User: What does this starting minibinder touch on its target, a MarR family transcriptional regulator from Dehalococcoides?

Target: MPNFYFFDFGDKNVELFGIIMRTRNILYKLSKRQLHHLDISPEQSTILKVVKNSPTPPTPIQISRQLLREPHTIAINLKRMQNKELITLEQDSEWKNRLRVKLTDKGQQLCEKSLSPDFFQEVFQDLTEKEIDQFKSTLEKLLASNMKRLKTQRPE

Starting binder: MTLKEQVKILAFAVFITPDDDDAKFLAEQILKVAKETGDKKLISAAKKLLATDGDKDQEGQLEYLKQIAKLVN

This is the structural model for those sequences.
Amino acid sequence: MPNFYFFDFGDKNVELFGIIMRTRNILYKLSKRQLHHLDISPEQSTILKVVKNSPTPPTPIQISRQLLREPHTIAINLKRMQNKELITLEQDSEWKNRLRVKLTDKGQQLCEKSLSPDFFQEVFQDLTEKEIDQFKSTLEKLLASNMKRLKTQRPE
Amino acid sequence: MTLKEQVKILAFAVFITPDDDDAKFLAEQILKVAKETGDKKLISAAKKLLATDGDKDQEGQLEYLKQIAKLVN
């Protein structure tokens, strides 16, 4: 197995942190290339998935909270997606100053295309089923622990 | 902190950054610090790293980061 980490800081946790961050960057580049033919970004693809899987059309603030993204960033992406006819912004029937995000037919079709099973199979194809299951479990533990730390270490 | 320790920290930042413009800025800083060491091998590796577009050539970027690490570990 090639060694993709070469720095010696005397701490295996620094090594692991570096490998995780580099791996994320490579996967993001692969996802961006896979989505290029659909003319959407990985961020826009994620928004489509949130809207599709929401039991009621979500508000932009609800999308921002689910994705842990700044409301401003979500608003910019929603405007771009509306201009591409992937979503509509519709007035809430009960709260006239609230907008709800719905997928168009085009948005629905692009969301389905963006869930290409071939891409995700290729990403994980060199891992065994046992390795994938253990990796998922380990990452969920790491994520849960550090989400808790992020909340308790808020800037004052 | 020694100059070689500074290079190691900057090269690690190149390794982890998600931003290709940031990677280029960091490579410029690496070359600047490498020149202060006077280490010709380190300066050469830093020049090669700076000339590498990590977005198009991940393998080249990794190779030059490896060369730098060998000189500053």

Reply: All structures and outcomes here are computed, and no affinity is measured. The binder sits against an aromatic loop of the target, Phe4 to Phe9, and the helix after it. On binder helix 1, Lys8 and Ala11 meet the loop, Phe12 and Phe15 span loop and helix, and Ile16 touches target Gly18 and Met21. Binder helix 4 covers target Phe6 and hydrogen-bonds to Arg22 through Gln58 and Gln61. The binder's Asp20 and Asp55 form salt bridges with target Lys29.

User: Does A11V+L62F give better affinity than the parent sequence, meaning the best design so far?

Reply: No, predicted affinity is poorer. Val11 touches target Phe7 as alanine does. Leu62 reaches target Phe4, Phe6 and Arg22, but Phe62 keeps only Phe6, and binder Phe12 and Phe15 lose target Tyr5. The extra bulk may disturb the fit.

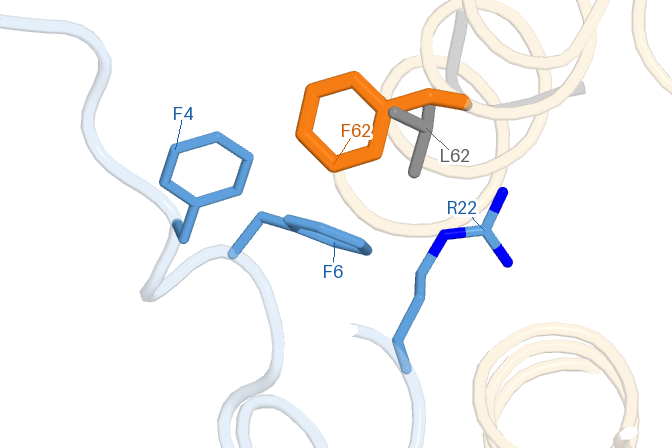
L62F beside target Phe4, Phe6 and Arg22, with the old side chain gray, the new one orange and target residues blue. Here and below, any dashes link polar atoms that lie close in one sampled model; only those that persist from model to model count as bonds in the text.

User: What is the expected outcome of L65N+N73M?

Reply: Binding is likely impaired. Polar Asn65 only grazes target Phe6, which leucine packs against. Met73 still touches target Phe7, but lacks the amide with which asparagine hydrogen-bonds to the backbone of Phe6 and Asp8. Either loss could matter.

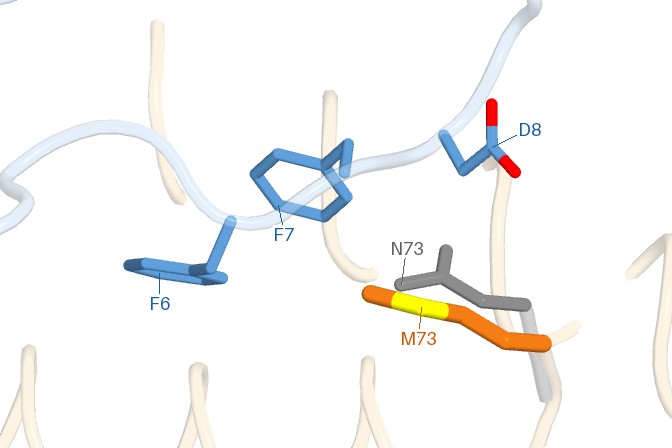
N73M with target Phe6, Phe7 and Asp8.

User: If the binder carries F15Y+Q58V, does binding get stronger?

Reply: Yes, it is predicted to strengthen. Tyr15 keeps phenylalanine's contacts and also reaches target Phe4, hydrogen-bonding to its backbone. Val58 gives up glutamine's bond to target Arg22, but packs against Lys29 as well as Ile26. Binder Asp55 gains a salt bridge with target Lys32. The added hydroxyl plausibly helps, though neither swap is tested alone. Both enter the parent sequence.

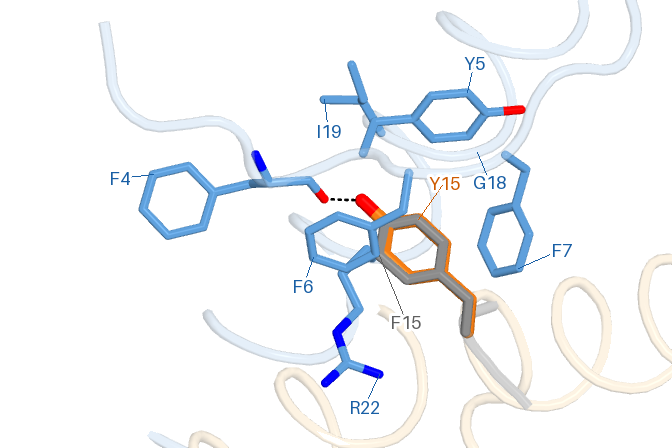
F15Y with target Phe4, Tyr5, Phe7, Gly18 and Arg22.

User: Is Y15S+P18W+L62Y a neutral change?

Reply: No, it is predicted to be highly detrimental, with no reliable binding pose. Serine removes the ring bridging the target's loop and helix. Tyrosine enlarges position 62 beside target Phe4 and Phe6, and tryptophan replaces a proline that only skims target Arg24 and Asn25. Their separate effects are unknown.

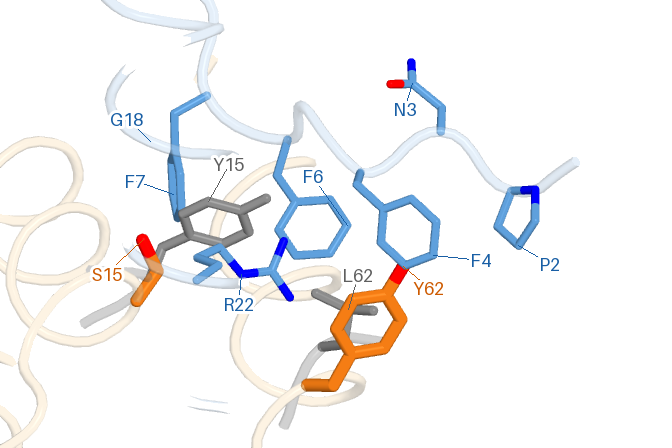
Y15S+L62Y near target Phe4, Phe6, Phe7 and Arg22.

User: Does the D55E+K66R variant bind less or more avidly?

Reply: About equally, as modelled, so the parent sequence stays. Glu55 loses aspartate's salt bridges to target Lys29 and Lys32 but keeps a backbone hydrogen bond to Arg33. Arg66 lies against target Phe6 just as lysine does, and binder Tyr15 now touches it too. Those salt bridges may contribute little, or their loss may be offset.

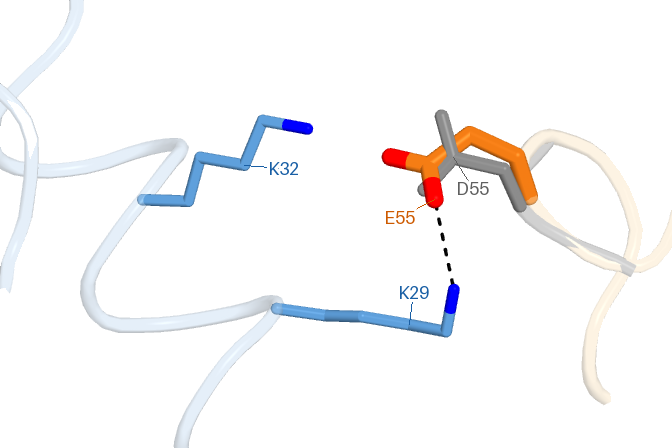
D55E with target Lys29 and Lys32.

User: Suppose K8V+A11F+F12Y goes in. Is that an upgrade?

Reply: No, it is a large predicted downgrade, and the binder finds no dependable placement. Valine cannot make Lys8's side-chain hydrogen bond to the target Asp8 backbone. Phe11 may crowd target Phe7, while Tyr12 brings a hydroxyl to a largely nonpolar patch around target Phe9, Val14 and Gly18.

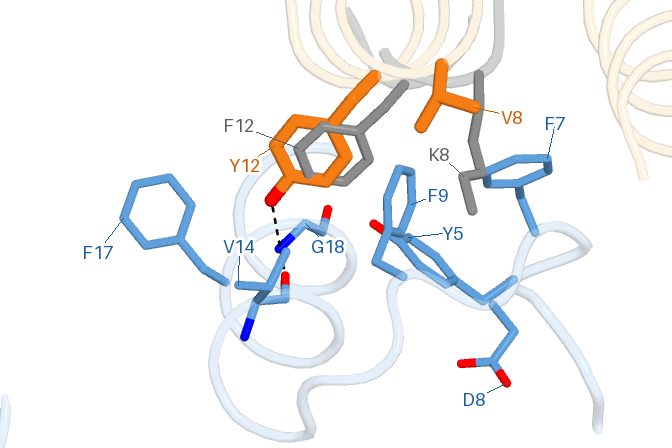
F12Y+K8V with target Tyr5, Phe7, Asp8, Phe9 and Val14.

User: Does F12I+D55A+L62M improve affinity?

Reply: No, computed affinity is far poorer, and no convincing complex forms. Phe12 spans target Tyr5, Phe7, Phe9, Val14 and Gly18, a surface that smaller, branched isoleucine probably cannot cover. Ala55 also removes a charge and Met62 alters the side chain facing target Phe4 and Phe6, so the blame is uncertain.

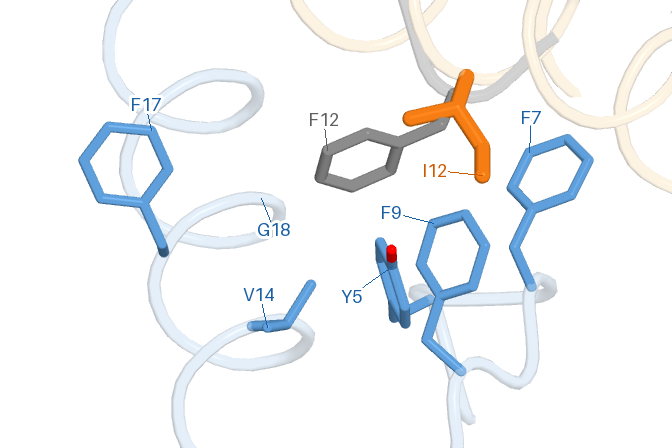
F12I with target Tyr5, Phe7, Phe9, Val14 and Gly18.

User: How is I16S+V58F+L62R expected to compare with the parent sequence?

Reply: It likely binds less well. Ser16 keeps target Met21 but loses Gly18. Arg62 keeps target Phe6 but loses Phe4, and puts positive charge near Arg22. Phe58 adds packing against target Arg22, so any benefit from its ring seems outweighed.

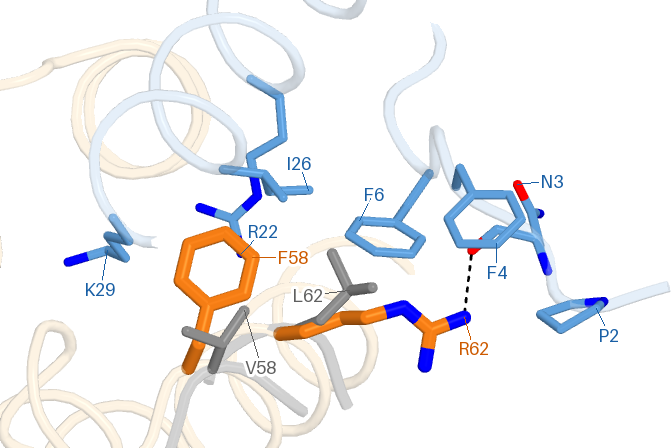
V58F+L62R with target Phe4, Phe6, Arg22, Ile26 and Lys29.

User: Would I16F+L62V+N73R strengthen binding?

Reply: No, it is predicted to weaken greatly, leaving no trustworthy pose. Phenylalanine may be too large where Ile16 meets target Gly18 and Met21. Valine shortens the reach toward target Phe4 and Phe6, and arginine replaces the amide bonded to that loop's backbone. These explanations remain guesses.

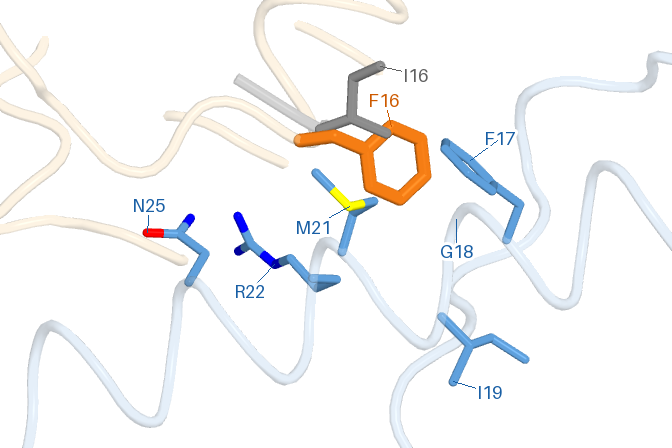
I16F with target Phe17, Gly18, Met21 and Asn25.

User: Is Y15F+P18A neutral for binding?

Reply: No, it is modelled as detrimental. Phe15 loses tyrosine's hydrogen bond and packing with target Phe4, and binder Asp55 loses target Lys32. Ala18, like proline, hardly meets the target. This supports a role for the hydroxyl, although removing proline could also loosen the binder's loop.

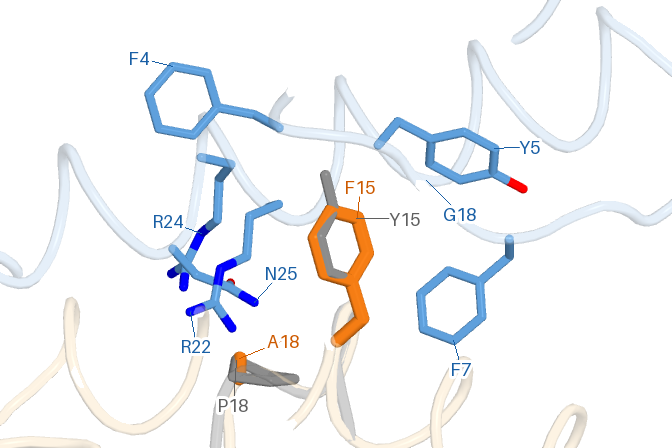
Y15F+P18A with target Phe4, Tyr5, Arg22, Arg24 and Asn25.

User: Is K8Y+Y15M a less or more avid binder?

Reply: Far less avid, by prediction. Met15 picks up target Phe6 but loses Phe4, Tyr5 and Gly18. Tyr8 hydrogen-bonds to the backbone of target Phe6 instead of Asp8, while binder Asn73 loses its own bond to Phe6. Flexible methionine seems a poor substitute for a broad ring, and Tyr8 may compete with Asn73.

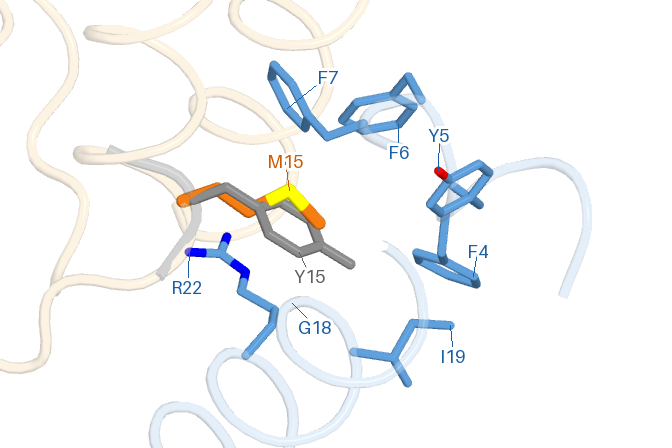
Y15M with target Phe4, Tyr5, Phe6, Gly18 and Arg22.

User: Would swapping in I9N+G54S+V58Y be an upgrade?

Reply: Yes, a predicted upgrade. Tyr58 keeps valine's packing on target Ile26 and Lys29, and extends to Arg22 and Asn25, hydrogen-bonding to both. Ser54 gains a backbone hydrogen bond to target Lys29, while position 9 only brushes target Phe9 either way. Tyrosine probably suits this stretch because it offers both a flat ring and a polar tip, though the credit cannot be separated. All these swaps join the parent sequence.

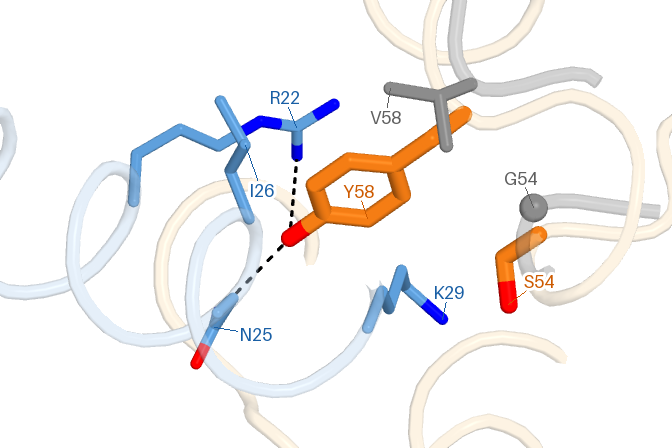
V58Y+G54S with target Arg22, Asn25, Ile26 and Lys29.

User: Does Y15L+L62E+K66Q give better affinity?

Reply: No, predicted affinity is much poorer. Leu15 loses the hydrogen bond to target Phe4 and the contact with Gly18, and binder Tyr58 loses its bond to target Asn25. Gln66 still lies against target Phe6. Glu62 keeps leucine's partners and gains a salt bridge with target Arg22, which apparently cannot compensate.

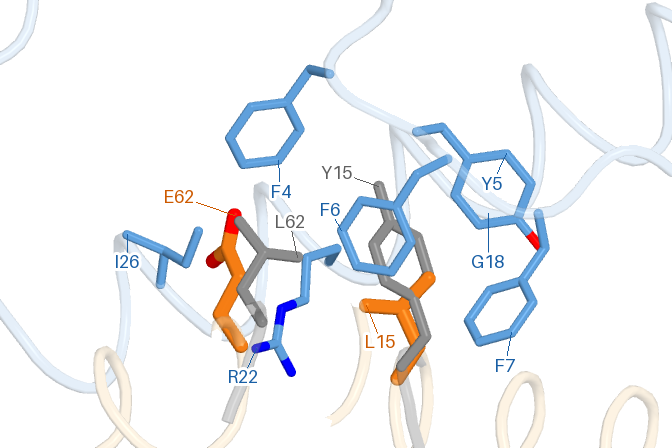
Y15L+L62E with target Phe4, Phe6, Gly18 and Arg22.

User: What is the outlook for K8S+A11Y?

Reply: Binding is likely severely impaired, with no credible pose. Serine is probably too short to replace Lys8 against target Asp8 and Phe9, and tyrosine may not fit where Ala11 meets target Phe7. This resembles the earlier trial with Phe11, but both also remove Lys8.

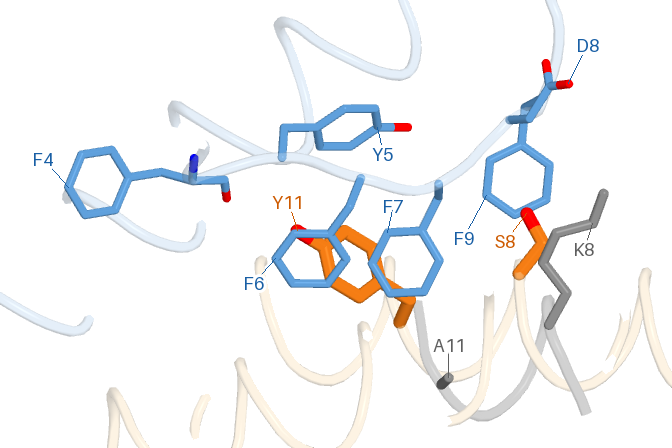
A11Y+K8S, laid onto the earlier design's pose, with target Phe7, Asp8 and Phe9.

User: With N9I+I30V+Y58Q, does binding get stronger?

Reply: No, it is expected to weaken. Gln58 still hydrogen-bonds to target Arg22 and touches Ile26 and Lys29, but loses Asn25 and the packing against Arg22. Binder position 9 remains marginal and position 30 has no lasting target contact. That points toward losing tyrosine as the cause, though effects on the binder's fold are possible.

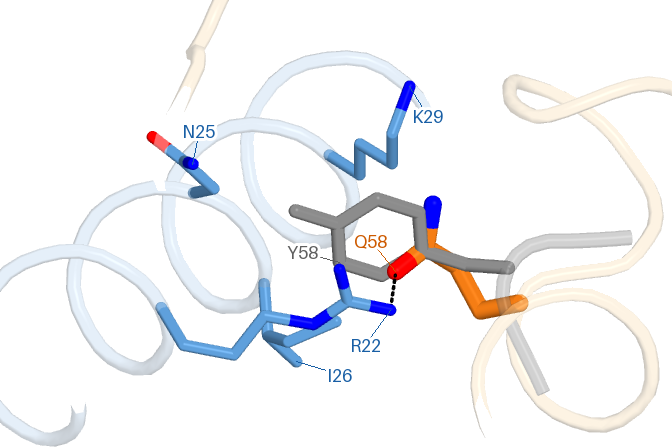
Y58Q with target Arg22, Asn25, Ile26 and Lys29.

User: Is I16A+Q61W+K66R a neutral change?

Reply: No, it is computed to be very detrimental, and the pose becomes unreliable. Alanine shrinks the side chain facing target Gly18 and Met21, while bulky tryptophan replaces the glutamine bonded to target Arg22. These are the likelier culprits, since Arg66 also appears in the neutral trial.

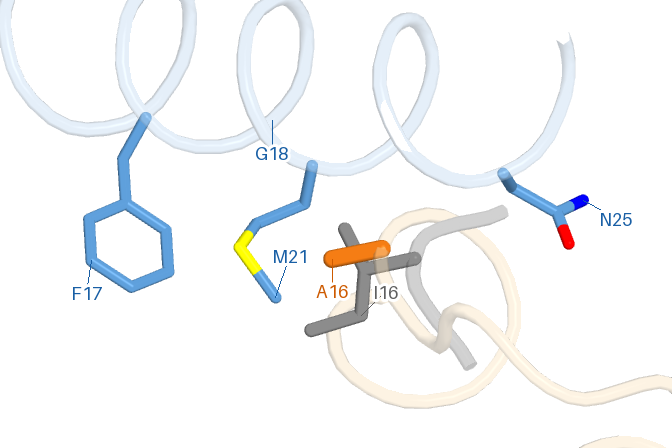
I16A with target Phe17, Gly18, Met21 and Asn25.

User: Which design is best overall?

Reply: The one carrying I9N+F15Y+G54S+Q58Y relative to the start. It has a confidently modelled interface and is predicted to bind far better than the starting design.

Final binder: MTLKEQVKNLAFAVYITPDDDDAKFLAEQILKVAKETGDKKLISAAKKLLATDSDKDYEGQLEYLKQIAKLVN

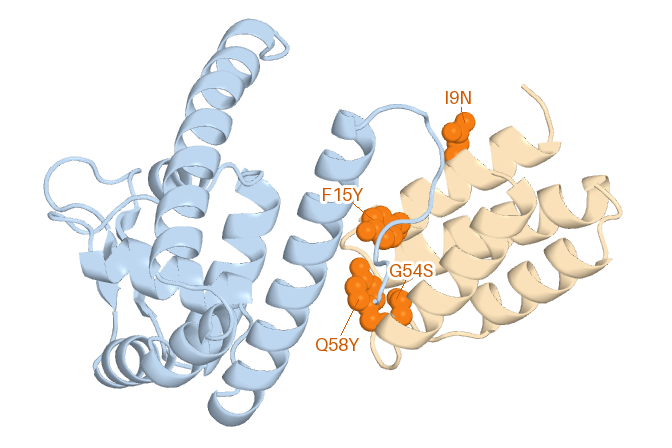
The final complex, with the target pale blue, the binder pale orange and side chains that differ from the start as orange spheres.

User: What does this target want from a binder?

Reply: The predictions favor aromatic rings across its loop and helix, with hydrogen bonds alongside. Binder Phe12 covers the nonpolar patch, Tyr15 reaches the target Phe4 backbone, and Tyr58 lies along target Arg22, Asn25, Ile26 and Lys29.

Around these, they favor keeping medium-sized aliphatic side chains at binder Ile16 and Leu62, a small one at Ala11, and the hydrogen bonds of Lys8, Gln61 and Asn73. Ser54 adds a backbone bond to target Lys29. Glutamate at binder position 55 and arginine at 66 appear tolerated together.

Because every trial combines swaps, each preference is an inference. The predictions argue against removing the rings at 12, 15 or 58, adding bulk at 11, resizing 16, or trading Leu62 for an aromatic or charged residue.